# Reshaping a nanobody against a Bacillus DUF1433 protein

The target is a DUF1433 domain-containing protein from the Bacillus cereus group, and the binder is a 123-residue nanobody. All structures and outcomes here come from computational predictions of the interface, not from measurements.

Target sequence: MNNKTNEEKEIVAKAEEVTIKYFKEREELDVVITGHEFSPNDFQTVFIDGHVKGDKSKTFGVGIEYGGGEYNISSRSYSKSLKLKE

Starting nanobody: QVQLQESGGGLVQAGDSLRLSCAASGRTFSINAMGWFRQAPGKEREFVAASSDYIYEADSVKGRFTISRNNAKNTVYLQMNSLKPEDTAVYYCVAATGTSRRGLFYAGFYDYWGQGTQVTVSS

Modelled complex:
């Protein structure tokens, strides 16, 4: 990893915190983060990937918009086995 | 070549529900993903939801809209609950043959588009 990634590491850390908090507070799930992927530069979005703690088949991805200093969920993707609260 | 035909749009009151349907015909075996975009007056097209191996949803509809799919009928559905005036738009059914977890959020990923069905939610 190179030093261009110091800013990216901070973004990922904050996006991961938002993701974990969302699942805990809104979905009542404990989760494990497994990776991330940045969108093309002009979209200022990082996707946080993971699964439900104890069940690797229940996977998710959460899109986090990070421009402007706030970290907001913009989208979700999840395996069909993962049921979210209605 | 795939054809998509939407149905189920209409005029409803805030708080109401609507269910959109979209049937695919033609070379449907090549479809990897089906979903919905919408376009409100004066705005760009906006991703709503999509179904492939995963369920994809925009934050603006979480908890209110549910996408589902009947593969035997090559049909995708969008159940829209707790409708708000800001949900007013033309809703487009979309389909893609490609496989991209992140591409499904973007209009350019989708190879096939329906003609659109109007949903109007009065306050």
């Amino acid at each position: 990893m190179n030093n261009k990634t110091n800013e990216e590491k901070e973004i990922v850390a904050k996006a991961e915190e938002v993701t974990i908090k969302y699942f805990k507070e809104r979905e009542e799930l404990d989760v494990v983060i497994t990776g991330h992927e940045f969108s093309p530069n002009d979209f200022q979005t990082v996707f946080i990937d993971g699964h439900v703690k104890g069940d690797k088949s229940k996977t998710f991805g959460v899109g986090i918009e990070y421009g402007g200093g706030e970290y907001n969920i913009s989208s979700r993707s999840y395996s069909k086995s993962l049921k979210l609260k209605e | 070549q795939v054809q998509l035909q939407e149905s189920g749009g209409g005029l409803v009151q805030a708080g109401d529900s609507l269910r959109l349907s979209c049937a695919a015909s033609g070379r449907t075996f090549s479809i990897n993903a089906m979903g919905w975009f919408r376009q409100a007056p004066g705005k760009e097209r906006e991703f709503v939801a999509a179904s492939s191996d995963y369920i994809y949803e925009a934050d603006s509809v979480k908890g209110r809209f549910t996408i589902s799919r009947n593969n035997a009928k090559n049909t995708v559905y969008l159940q829209m609950n707790s409708l708000k005036p800001e949900d007013t738009a033309v809703y487009y059914c979309v389909a893609a043959t490609g496989t991209s977890r992140r591409g499904l959020f973007y209009a350019g990923f989708y190879d096939y588009w329906g003609q659109g069905t109007q949903v109007t939610v009065s306050s």

Numbering runs sequentially along each chain, without an antibody numbering scheme. The nanobody's CDR2 lies along the target strand spanning Ile73 to Tyr78, with binder residues Ile55, Glu57 and Asp59 making backbone hydrogen bonds to target Tyr78, Arg76 and Ser74. In CDR3, Arg101 and Arg102 reach an acidic patch formed by target Glu37 and Asp49, while Phe105 and Tyr106 rest on target Phe47 and Phe43.

Every substitution is in the binder, and each trial is compared with the reference, the best design so far.

## Trial 1: Ser52→Gly/Tyr54→Val

Ser52 hydrogen-bonds to target Lys80 through a backbone contact. Tyr54 hydrogen-bonds to target Thr59 and lies against Tyr78 and Ser79. The pair is predicted to diminish binding, and no reliable pose emerges. A looser loop or the missing ring could be responsible.

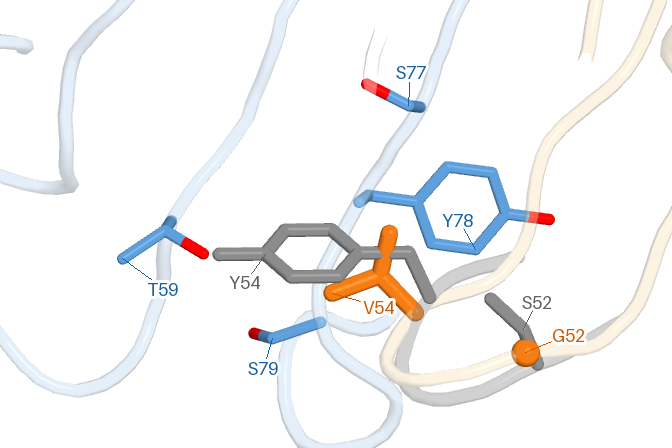
Ser52→Gly/Tyr54→Val near target Thr59, Tyr78 and Ser79, with old side chains gray, new ones orange and target residues blue. Here and below, any dashes link polar atoms that lie close in one sampled model; the text follows the consensus of the predictions, so the two can differ.

## Trial 2: Asp53→Arg

Asp53 only grazes target Ser79 and Lys80. Reversing its charge leaves the ranking essentially unchanged, so the reference stays. Arginine just brushes Lys80, and Tyr54 loses its bond to target Thr59. Neither that bond nor the charge at 53 seems to matter much.

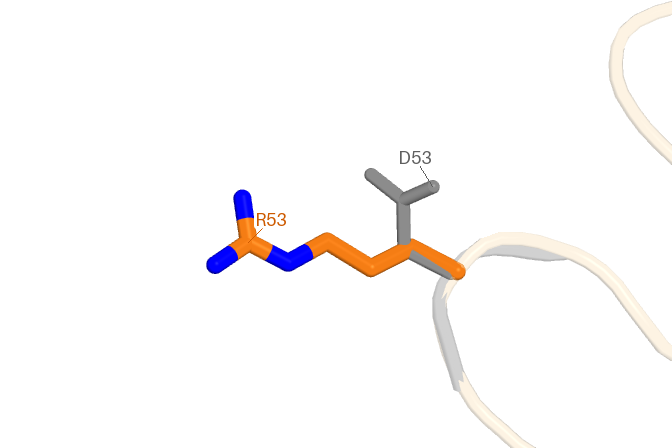
Asp53→Arg, with no target residue near enough to draw.

## Trial 3: Glu57→Leu/Arg102→Asp

Glu57 forms a salt bridge with target Arg76 and touches Tyr78. Arg102 bridges to target Glu37 and Asp49 and leans on Phe47. The calculation disfavors this combination and cannot place the binder confidently. Lost charge pairs and an acid facing an acidic patch are both plausible causes.

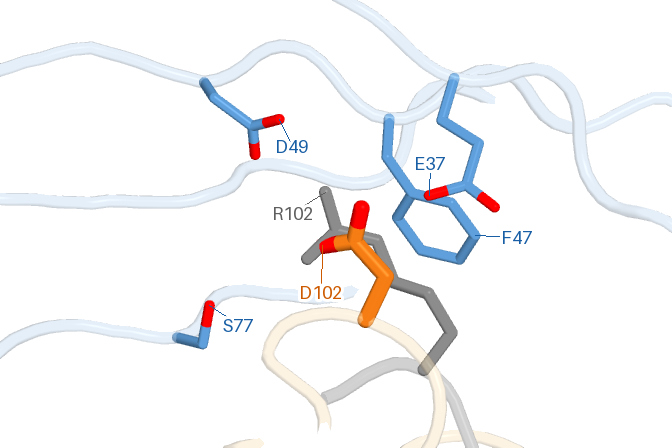
Arg102→Asp with target Glu37, Phe47 and Asp49.

## Trial 4: Arg102→Gly

This removes the side chain spanning target Glu37, Phe47 and Asp49. Predicted affinity decreases, again without a dependable pose. The patch apparently needs a side chain to cover it.

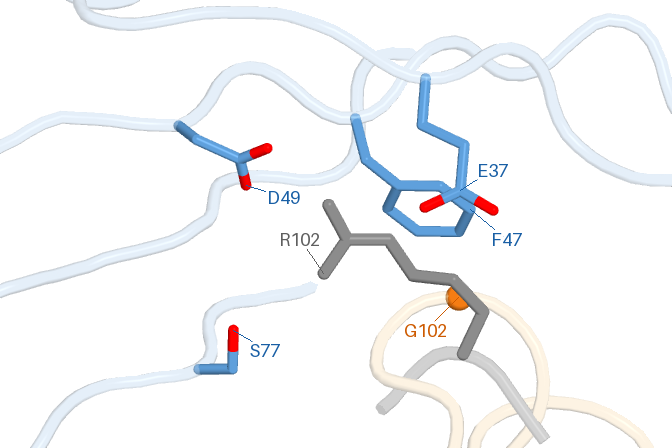
Arg102→Gly with target Glu37, Phe47 and Asp49.

## Trial 5: Asp59→Ala

Asp59 sits against target Ile73 and Ser74 and forms a salt bridge with Arg76. The alanine variant ranks higher and becomes the reference.

Ala59 keeps the packing and the backbone bond to Ser74, and binder Glu57 now also packs against Arg76. With Glu57 already pairing with that arginine, a second acid may not repay the cost of shedding its water.

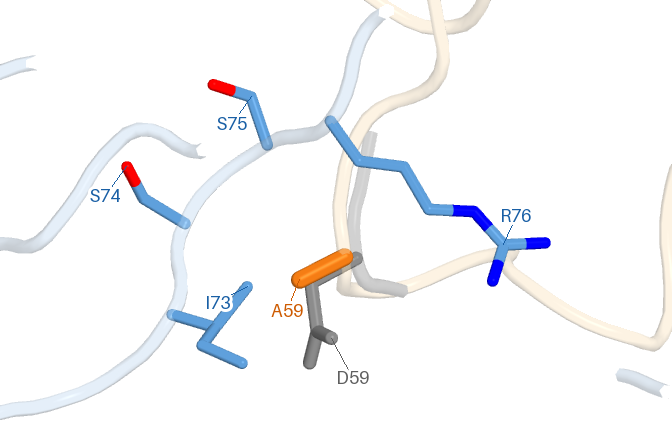
Asp59→Ala with target Ile73, Ser74 and Arg76.

## Trial 6: Arg102→Tyr

Arg102 pairs with target Glu37 and Asp49 while resting on Phe47. Tyrosine is predicted to boost binding greatly and is carried forward.

Tyr102 packs against Glu37, Phe47, Asp49 and Gly61, and hydrogen-bonds to Asp49. Binder Arg101 trades its Asp49 salt bridge for a hydrogen bond to target Ser77, and Tyr54 lets go of Thr59. Glycine has no side chain, so Gly61 probably leaves room for a flat ring, whose broad contact outweighs the lost charge pairs.

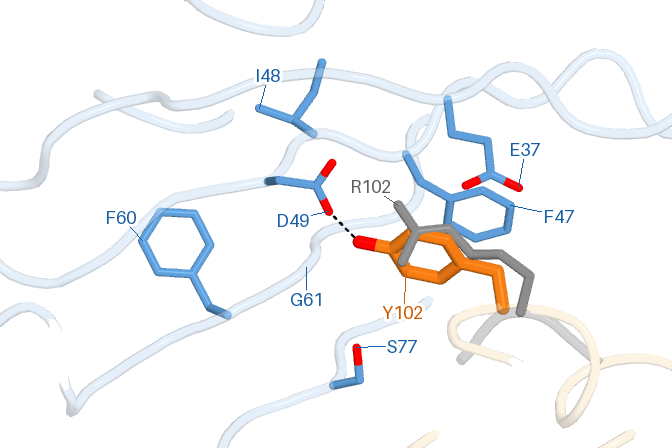
Arg102→Tyr with target Glu37, Phe47, Asp49 and Gly61.

## Trial 7: Ser52→Val

Ser52 contacts the target through its backbone hydrogen bond with Lys80. With valine, the design ranks far lower and its placement becomes uncertain. A branched, nonpolar side chain may distort this part of CDR2.

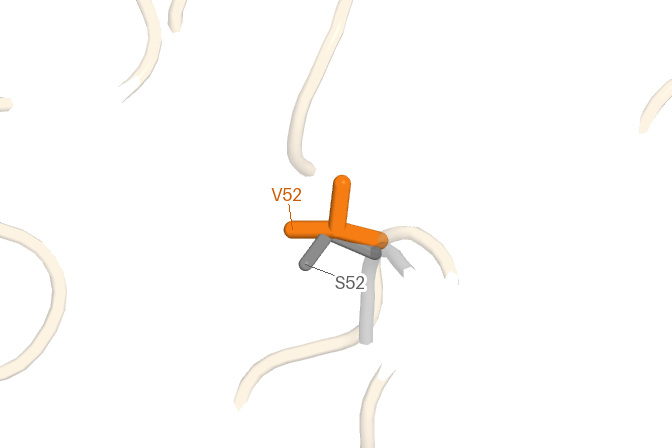
Ser52→Val, with no target residue within drawing range.

## Trial 8: Tyr54→Thr

Tyr54 now lies against target Tyr78 and Ser79. Threonine is predicted to bind much more weakly. It touches Ser77 and Tyr78 but misses Ser79, while binder Arg101 regains its bridge to target Asp49. The small side chain likely cannot replace the ring's surface.

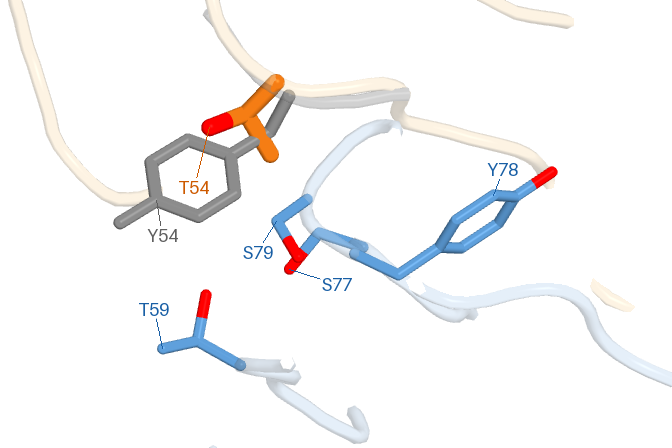
Tyr54→Thr with target Ser77, Tyr78 and Ser79.

## Trial 9: Ser52→Asp

An acid replaces the serine linked to target Lys80. The calculation disfavors it. The backbone bond survives, and binder Tyr54 and Tyr106 even gain contacts with target Thr59 and Phe47, respectively. The contacts do not explain the loss.

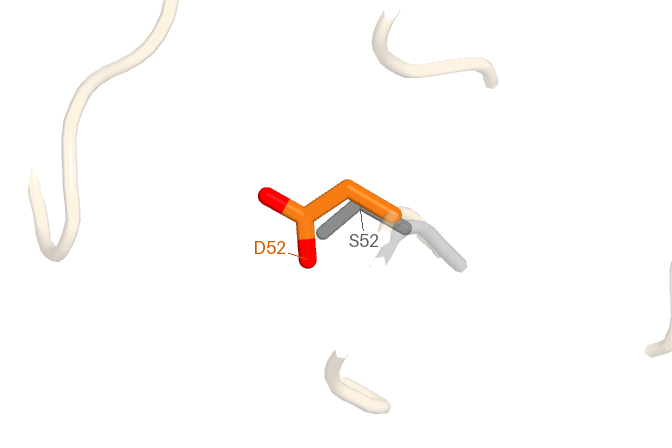
Ser52→Asp, with no target residue close enough to appear.

## Trial 10: Tyr102→Thr

Tyr102 covers target Glu37, Phe47, Asp49 and Gly61. With threonine, predicted affinity decreases sharply. Thr102 hydrogen-bonds to Glu37 and touches Phe47 but reaches neither Asp49 nor Gly61. Binder Arg101 returns to Asp49 and Tyr54 gains contacts, apparently too little to make up for the ring.

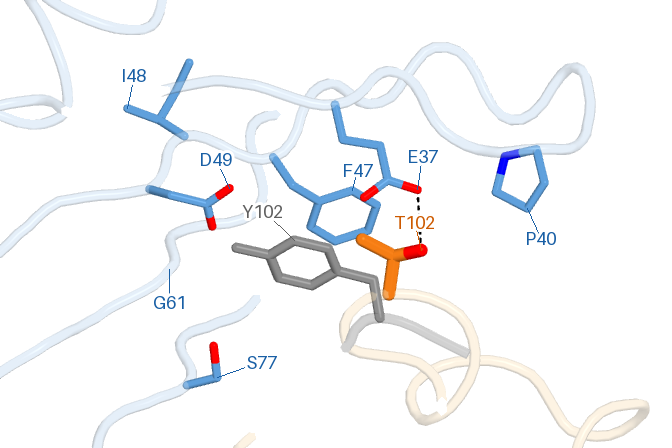
Tyr102→Thr with target Glu37, Phe47, Asp49 and Gly61.

## Trial 11: Tyr56→Leu/Arg101→Tyr

Tyr56 rests on target Ser77, and Arg101 hydrogen-bonds to the same serine. The double substitution ranks far lower. Both new residues still contact Ser77, but binder Tyr102 loses touch with target Gly61. Disturbed packing there may contribute, though neither substitution can be singled out.

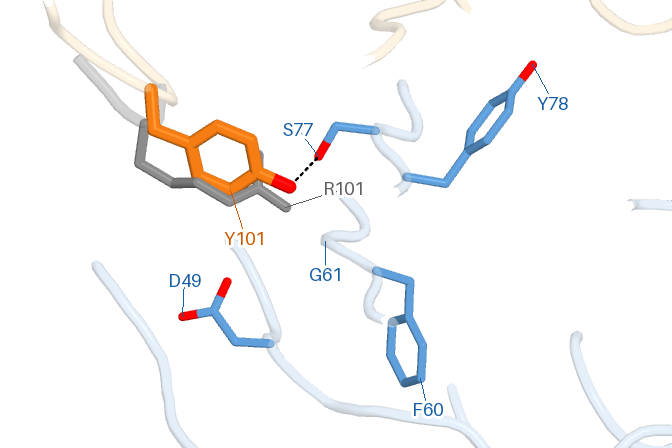
Arg101→Tyr with target Asp49, Gly61 and Ser77.

## Trial 12: Asp53→Glu/Glu57→Asp

Asp53 is peripheral, whereas Glu57 packs against target Arg76 and Tyr78, with a salt bridge to the first and a hydrogen bond to the second. The swap is favored by the calculation and becomes the reference.

Glu53 only skims target Lys80. Asp57 keeps the salt bridge and backbone bond to Arg76 but gives up the other contacts. A shorter acid might lose less flexibility on binding, but the contacts offer no clear explanation, and neither change is tested alone.

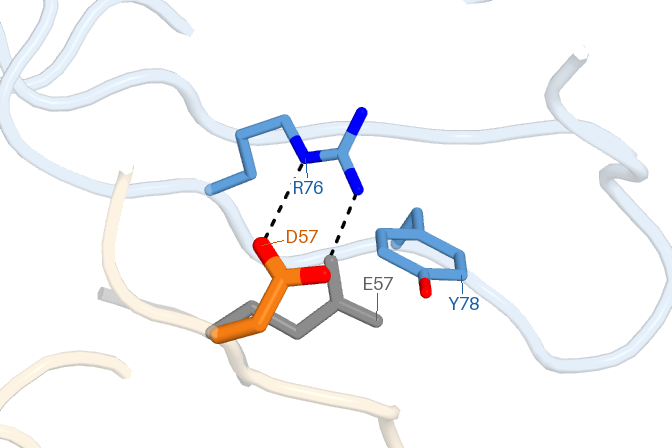
Glu57→Asp with target Arg76 and Tyr78.

## Trial 13: Asp57→Gln

Asp57 holds target Arg76 by both backbone and charge. Neutral glutamine is predicted to diminish binding. Only the backbone bond remains, and binder Lys62, though it gains a bridge to target Glu27, sits near the like-charged Arg76. The acid probably serves both to bind that arginine and to ease this repulsion.

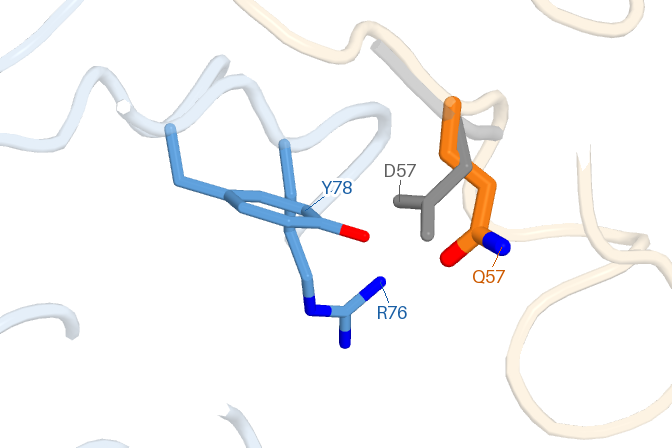
Asp57→Gln with target Arg76 and Tyr78.

## Trial 14: Ser51→Ala/Tyr54→Thr

Ser51 makes glancing contact with target Lys80, and Tyr54 lies on Tyr78 and Ser79. The calculation strongly disfavors the pair. Ala51 has no lasting target contact, and Thr54 again shifts toward Ser77. Tyr54→Thr caused a large drop by itself in trial 8, making it the likely cause.

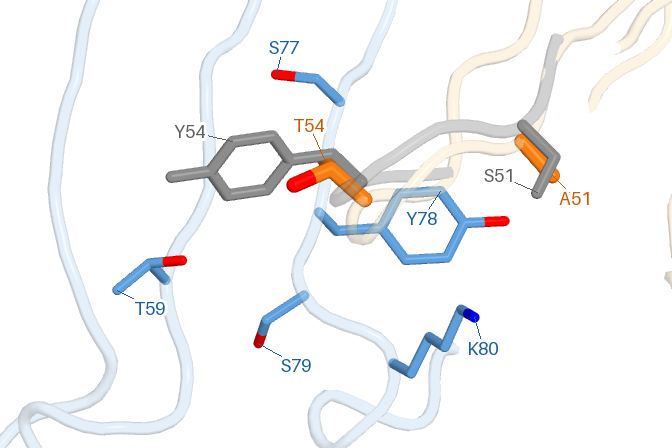
Ser51→Ala/Tyr54→Thr with target Ser77, Tyr78, Ser79 and Lys80.

## Trial 15: Asp57→Gly/Tyr102→Asn

Asp57 pairs with target Arg76, and Tyr102 spans the patch around Phe47. This variant is predicted to bind far more weakly. Gly57 retains only the backbone bond, while Asn102 contacts Glu37 and Phe47 but misses Asp49 and Gly61. Both losses may contribute.

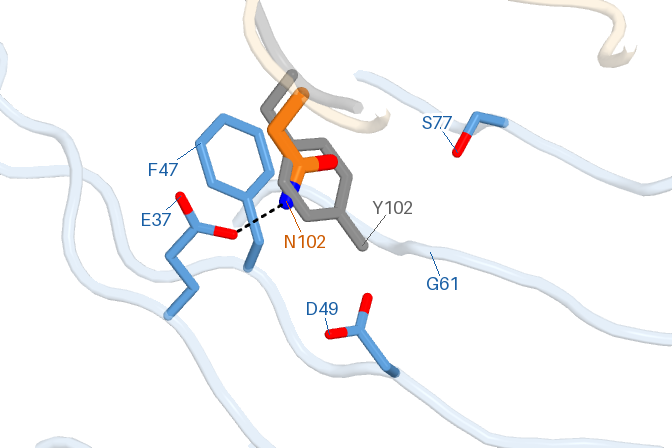
Tyr102→Asn with target Glu37, Phe47, Asp49 and Gly61.

## Trial 16: Tyr102→Ser

Serine keeps a hydroxyl but removes the ring lying on target Phe47 and Gly61. Predicted affinity decreases steeply. Ser102 bonds to Glu37 and touches Phe47, while binder Arg101 gains contacts with target Thr59, Phe60 and Ser77. As with threonine, a hydroxyl seems insufficient without the ring's reach.

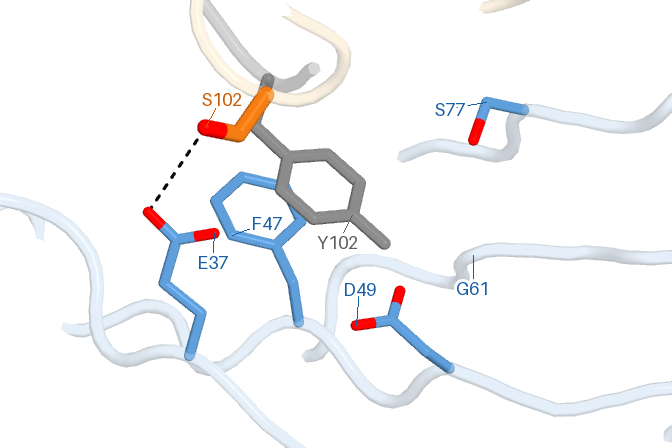
Tyr102→Ser with target Glu37, Phe47, Asp49 and Gly61.

## Trial 17: Ala59→Asp/Tyr102→Ser

Ala59 sits against target Ile73 and Ser74, and Tyr102 covers the Phe47 patch. Together the substitutions rank far lower. Asp59 restores its bridge to target Arg76, but Ser102 again leaves Asp49 and Gly61 untouched. Judging by trial 16, the serine could account for the drop.

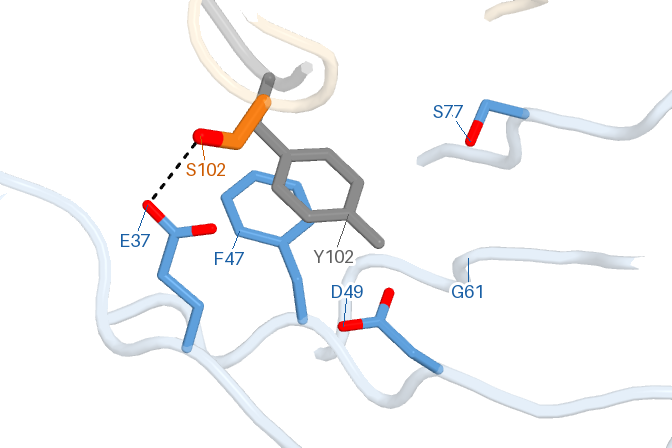
Tyr102→Ser, from the double substitution, with target Glu37, Phe47 and Asp49.

## Trial 18: Asp57→Ile

A hydrophobic residue replaces the acid paired with target Arg76. It is predicted to diminish binding severely. Ile57 keeps the backbone bond and packs on Arg76, but binder Lys62 loses a salt bridge to target Glu86 and sits near Arg76's positive charge. Packing seems a poor substitute for the charge pair.

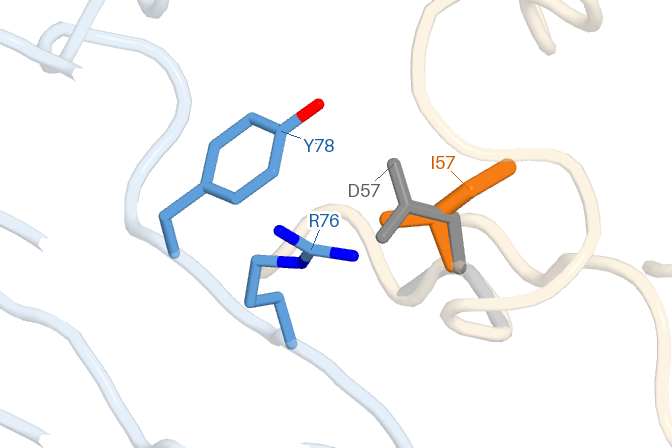
Asp57→Ile with target Arg76 and Tyr78.

## What this target wants

The best design comes from trial 12 and carries Asp53→Glu/Glu57→Asp/Asp59→Ala/Arg102→Tyr. It ranks far higher than the start, with a confidently modelled interface.

Final nanobody: QVQLQESGGGLVQAGDSLRLSCAASGRTFSINAMGWFRQAPGKEREFVAASSEYIYDAASVKGRFTISRNNAKNTVYLQMNSLKPEDTAVYYCVAATGTSRYGLFYAGFYDYWGQGTQVTVSS

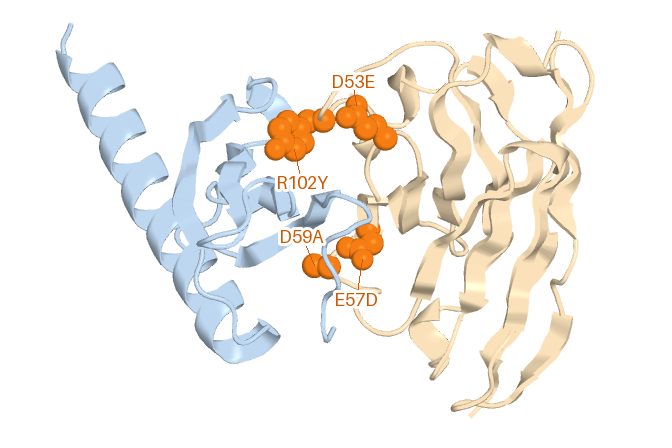
The final complex, with the target pale blue, the binder pale orange and side chains that differ from the start as orange spheres.

The predictions favor a CDR2 that pairs with the target's strand through the backbones of binder residues 55, 57 and 59. They prefer an acid at 57 facing target Arg76, and alanine over a second acid at 59. Tyr54 is best kept against target Tyr78 and Ser79, and serine at 52 beats both valine and aspartate. Position 53 appears tolerant.

In CDR3, the predictions favor tyrosine at 102, covering target Phe47 and Gly61 while hydrogen-bonding to Asp49. Binder Phe105 and Tyr106 supply further aromatic contacts but are never varied, and Tyr56 and Arg101 fare badly when replaced together.

The calculations argue against small residues at 54 or 102 and neutral ones at 57. They also caution against adding up salt bridges: the substitutions retained at 59 and 102 both give up charge pairs and are predicted to bind more tightly.